# Editing a nanobody against a bacterial CGGC domain protein

The target is a bacterial CGGC domain protein.

Target sequence: MSKLVVVIQCDIVTKRCSGYACMNTFVNRKDTFADYPPDTRFLMMTCGCCCGAGLSAKLENLAKKLKKYGDAKENVTIHFASCIVSDSYHRPPCPFRNYMAQIIERKGYPLVHGTYISRMTEEKRKQGTYHAL

Starting nanobody, numbered sequentially along the chain: QVQLQESGGGLVQPGGSLTLSCAASGYTSYIDMYGWFRQAPGKENEGVAAIVVDTGRTTYADSVKGRFTISRDNAKDTVYLRMNSLKPEDTAIYYCASLAYDDDRDYYYYYWGQGTQVTVSS

All structures and outcomes here were computed, and none was measured.

Mutant 1. Tyr108 to Gln had an unfavorable predicted effect on binding. The tyrosine, in the binder's CDR3 loop, had rested against target Val13 and Arg16, and without it no reliable pose emerged. Glutamine probably lacked the broad face needed to cover them.

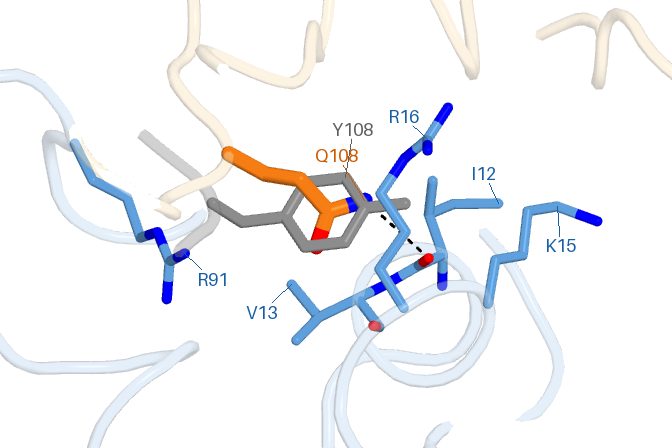
Tyr108 to Gln by target Ile12, Val13, Lys15, Arg16 and Arg91, with the old side chain gray, the new one orange and target residues blue. Each close-up shows one of several predicted models, with close polar atoms joined by dashes; the discussion ignores those that don't recur across predictions.

Mutant 2. Asp32 to Thr looked like a downgrade in silico. This CDR1 aspartate had touched target Ile12 and formed a salt bridge with Lys15. The mutant could not be placed with confidence, perhaps because neutral threonine cannot supply that charge pairing.

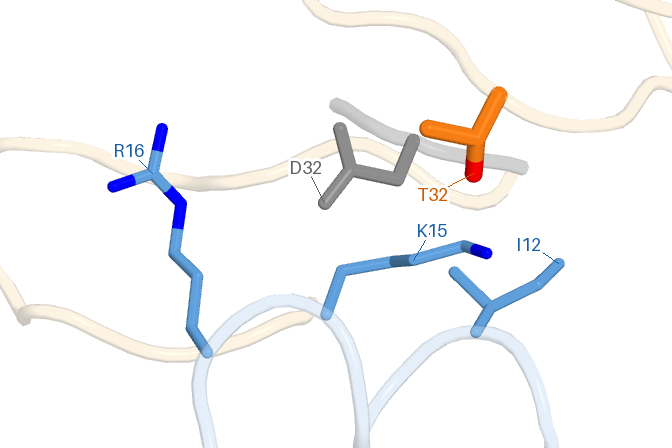
Asp32 to Thr, with target Ile12, Lys15 and Arg16.

Mutant 3. Thr59 to Asp tightened the binder's predicted hold on the target. In CDR2, the threonine had hydrogen-bonded to the backbone of target Cys50, whereas the aspartate lay against Cys49. That exchange does not readily explain the gain. Asp59 joined the baseline.

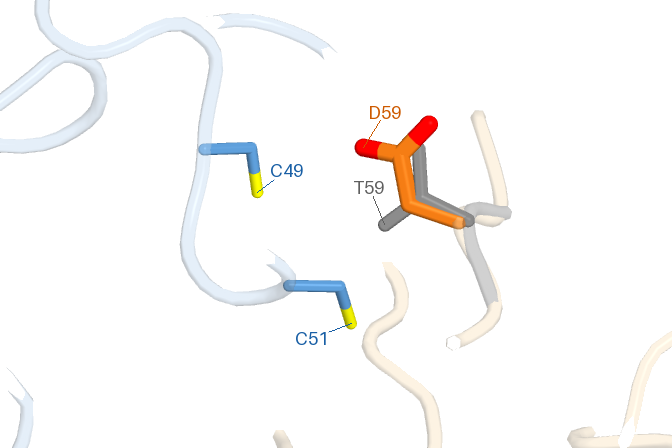
Thr59 to Asp near target Cys49 and Cys51, with the old binder laid onto the new pose.

Mutant 4. Following Asp32 to Lys, the complex showed severely impaired predicted binding. In the baseline, the aspartate touched target Lys15 and formed a salt bridge with Arg16. Lysine gave no dependable pose, plausibly because it brought a positive charge to an already positive patch.

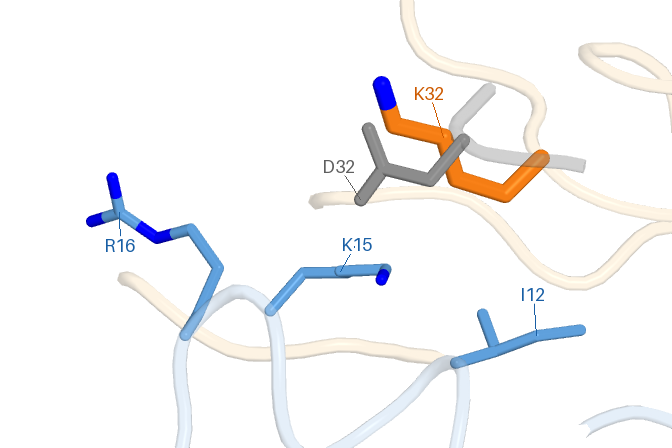
Asp32 to Lys, with target Ile12, Lys15 and Arg16.

Mutant 5. The Tyr108 to Arg variant was predicted to lose a great deal of affinity. The tyrosine had been packing against target Val13 and Arg16 and hydrogen-bonding to the latter. Arginine left the pose uncertain. Like glutamine it lacks the aromatic ring, and its charge may also have repelled Arg16.

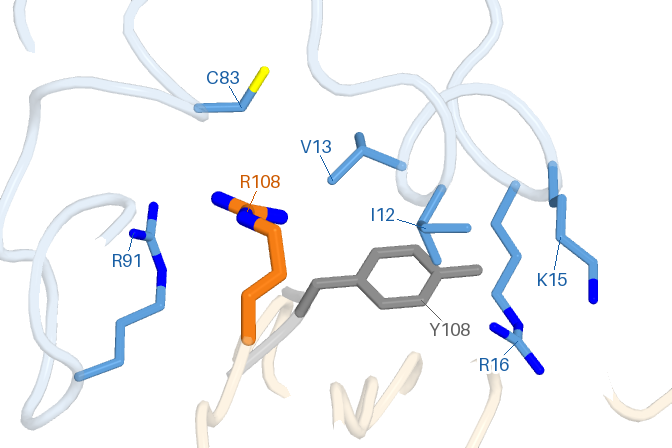
Tyr108 to Arg, with target Ile12, Val13, Lys15, Arg16, Cys83 and Arg91.

Mutant 6. Tyr107 to Arg had a favorable computed effect on binding. This CDR3 tyrosine had leaned on target Tyr89 and Arg91. Arginine instead made a salt bridge with Asp87, hydrogen-bonded to the Ser88 backbone and lay against His90, so its reach and hydrogen-bond donors seemed to suit this loop. Binder Tyr109 lost touch with the loop, but Tyr108 gained a backbone hydrogen bond to target His90, and Asp59 picked up target Ala53 and the Gly54 backbone. Arg107 was kept.

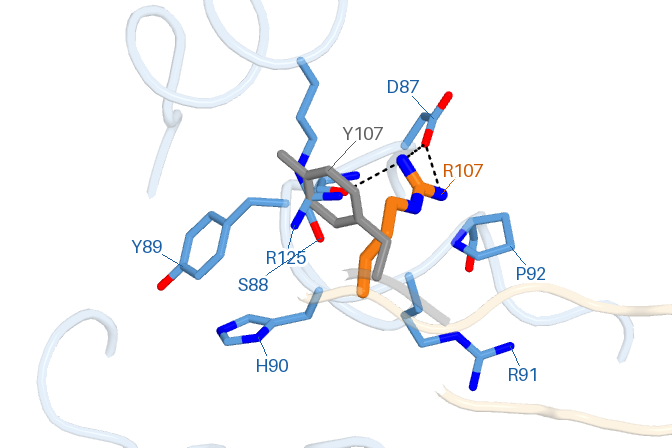
Tyr107 to Arg near target Asp87, Ser88, Tyr89, His90, Arg91, Pro92 and Arg125, with the old binder laid onto the new pose.

Mutant 7. Asp32 to Phe together with Tyr111 to Arg looked like a major downgrade in silico, with no trustworthy pose. Asp32 had been pairing with both Lys15 and Arg16 of the target, while Tyr111 in CDR3 had no consistent contact. Losing the acid would fit the earlier results, but the two edits were not tested separately.

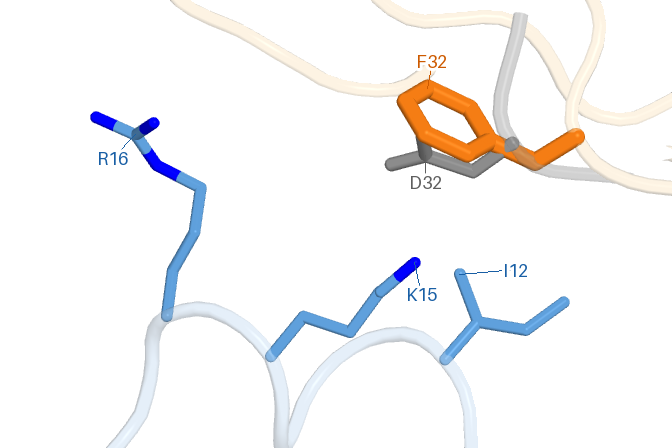
Asp32 to Phe, with target Ile12, Lys15 and Arg16.

Mutant 8. Tyr101 to Gln left the modelled hold much looser than the baseline's. The CDR3 tyrosine had lain against target Arg16, and the mutant found no convincing pose. Aromatic rings pair well with arginine's flat, charged end, which glutamine probably could not match.

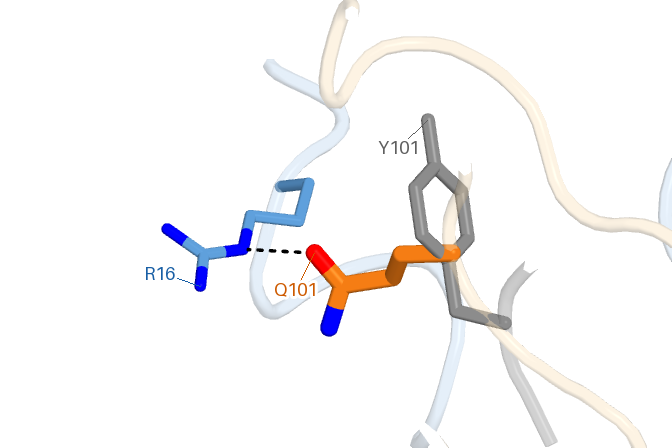
Tyr101 to Gln, with target Arg16.

Mutant 9. After Tyr101 to Asp, predicted binding was badly impaired. An acid might seem a natural partner for target Arg16, yet trading the tyrosine's packing for a negative charge gave no reliable pose. This position appeared to need the ring more than an opposite charge.

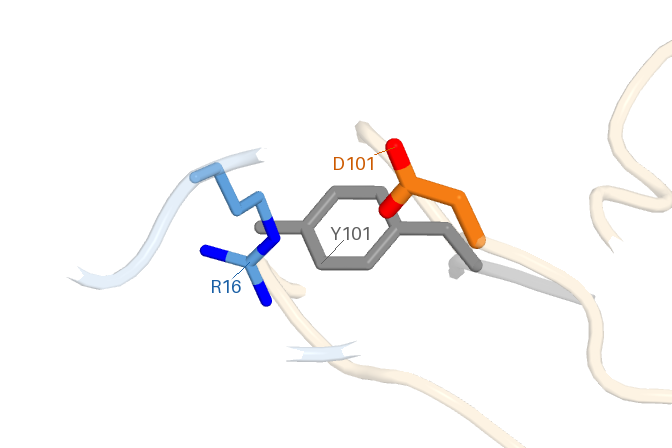
Tyr101 to Asp, with target Arg16.

Mutant 10. The Tyr110 to His variant was predicted to lose much of its affinity. This CDR3 tyrosine had hydrogen-bonded to target Arg91 and rested on Pro95. With histidine the binder could not be confidently placed, so a smaller, more polar ring may have been unable to do both jobs.

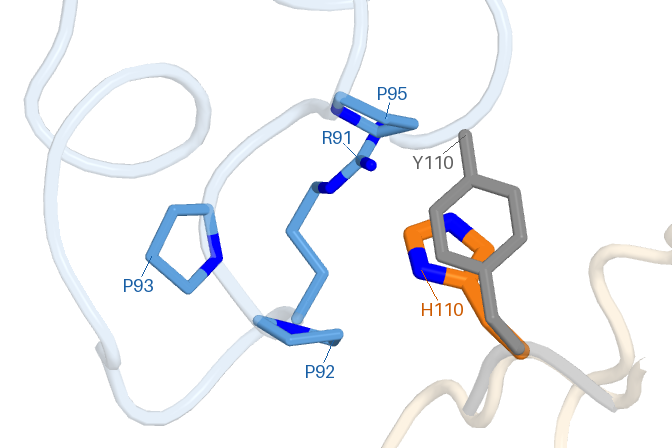
Tyr110 to His near target Arg91, Pro92, Pro93 and Pro95, with the variant laid onto the earlier design's pose.

Mutant 11. Leu99 to Ile had a favorable effect on predicted binding. Both side chains at this CDR3 position packed against target Ile12, but contacts shifted elsewhere. Binder Asp32 gained packing with target Ile12 and lost it with Lys15, Phe37 replaced Met33 against target Cys50, and Asp62 replaced Asp59 against target Ala53. Isoleucine's earlier branch point may have adjusted how the binder sat. It was carried forward.

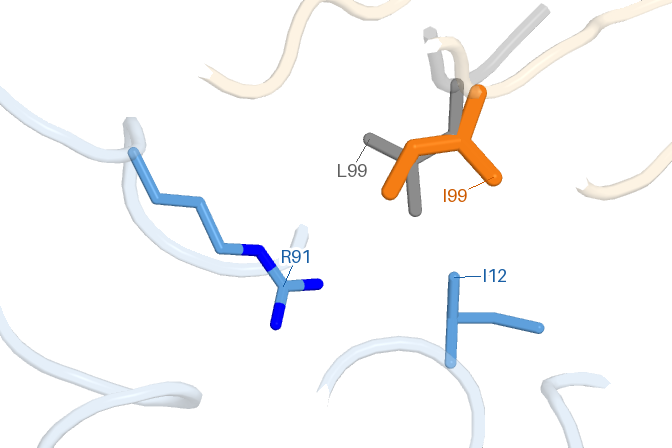
Leu99 to Ile, with target Ile12 and Arg91.

Mutant 12. Asp32 to Glu combined with Ala50 to Phe looked like an upgrade in silico. Glutamate kept the salt bridges to target Lys15 and Arg16 but gave up packing on Ile12. In CDR2, alanine had only grazed target Cys49 and Cys51, whereas phenylalanine pressed against Cys50, Cys51 and Phe96, plausibly filling spare room. Framework Glu44 gained contacts with target Asn98 and Tyr99, while binder Phe37 left target Cys50 and Asp59 lost hydrogen bonds to the backbone of target Gly52 and Gly54. Neither edit can be credited alone, and both entered the baseline.

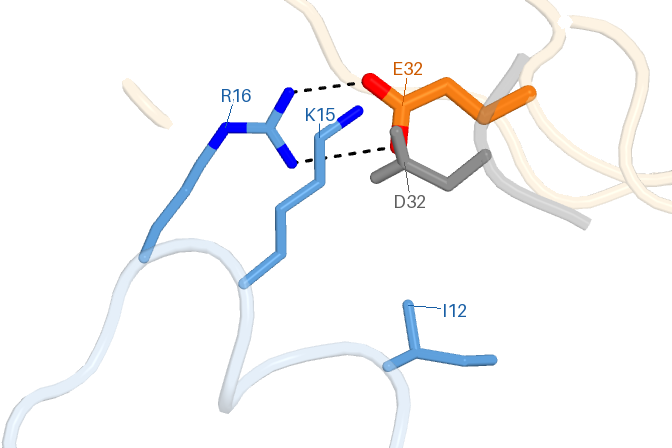
Asp32 to Glu, with target Ile12, Lys15 and Arg16.

Mutant 13. Tyr101 to Val with Arg105 to Tyr greatly loosened the predicted hold and left the pose unresolved. Tyr101 had covered target Arg16, while Arg105 in CDR3 only brushed target Tyr89 and His90. The earlier results made the lost ring the likelier cause, though this pair could not establish that.

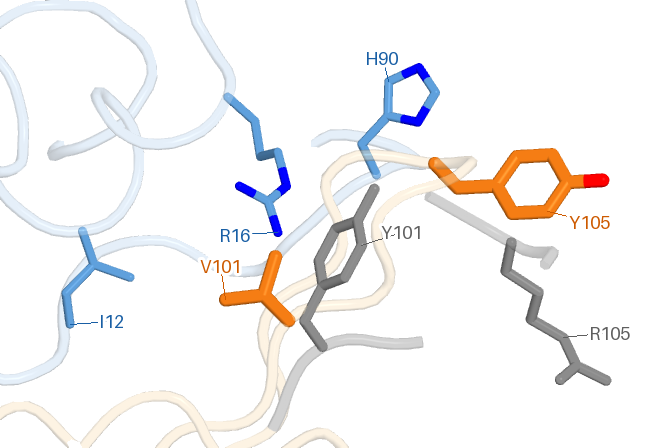
Tyr101 to Val and Arg105 to Tyr, with target Ile12, Arg16 and His90.

Mutant 14. Following Asp106 to Asn, predicted binding was essentially unchanged. The CDR3 aspartate had packed against target His90 and hydrogen-bonded to it through its own backbone. Asparagine only skimmed His90, while binder Arg107 gained contact with target Arg91, perhaps compensating. The baseline kept Asp106.

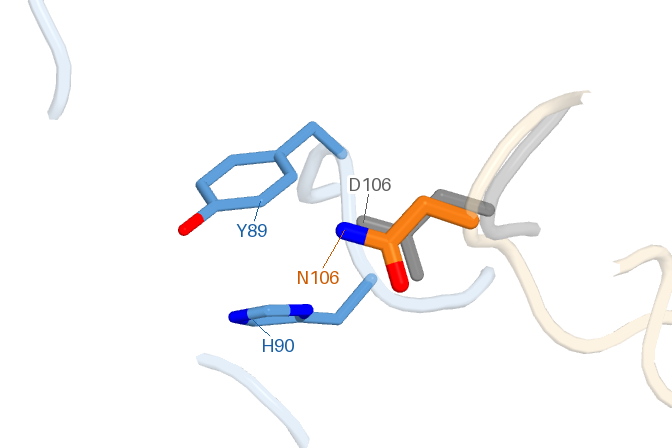
Asp106 to Asn, with target Tyr89 and His90.

Mutant 15. The Arg105 to Gln variant was predicted to keep about the baseline's affinity. Both side chains made only glancing contact with target Tyr89 and His90, suggesting that the charge contributed little here. The edit was not adopted.

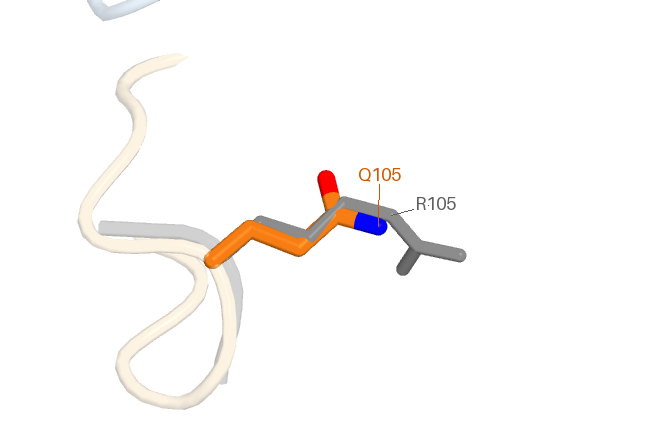
Arg105 to Gln, with no target residue close enough to be drawn.

Mutant 16. Tyr101 to Thr had a strongly unfavorable predicted effect on binding, and no credible pose emerged. Like the other replacements here, threonine offered no ring to lay against target Arg16, and a hydroxyl on a short side chain was apparently no substitute.

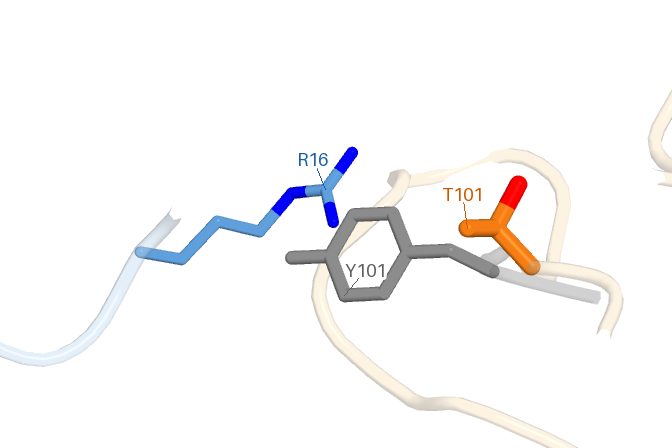
Tyr101 to Thr near target Arg16, with the variant laid onto the earlier design's pose.

The best design overall was mutant 12, carrying Thr59 to Asp, Tyr107 to Arg, Leu99 to Ile, Asp32 to Glu and Ala50 to Phe. Its predicted binding was far better than the starting design's, and its interface was modelled with confidence.

Final sequence: QVQLQESGGGLVQPGGSLTLSCAASGYTSYIEMYGWFRQAPGKENEGVAFIVVDTGRTDYADSVKGRFTISRDNAKDTVYLRMNSLKPEDTAIYYCASIAYDDDRDRYYYYWGQGTQVTVSS

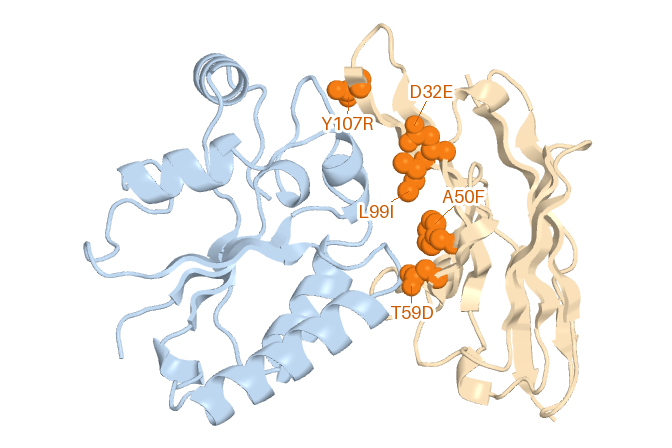
The whole final complex, with the target pale blue, the binder pale orange and side chains that differ from the start as orange spheres.

Around the target's Ile12, Val13, Lys15 and Arg16, the predictions favored an acid at binder position 32, tyrosines at 101 and 108, and isoleucine over leucine at 99. Along the target's stretch from Tyr89 to Pro95, they favored tyrosine at binder position 110 and arginine at 107. That arginine ended up against His90 and the Tyr89 backbone, its Asp87 salt bridge no longer evident.

At the target's Cys49 to Cys51 loop, they favored aspartate at binder position 59 and, with the caveat that it arrived alongside Glu32, phenylalanine at 50. Binder framework residues 37 and 44 to 46 added contacts with target Phe96, Asn98 and Tyr99, though they were never varied. Binder positions 105 and 106 each tolerated a neutral amide.

The predictions argued against removing or reversing the charge at binder position 32, replacing Tyr101 or Tyr108 with a non-aromatic side chain, and shrinking Tyr110 to histidine.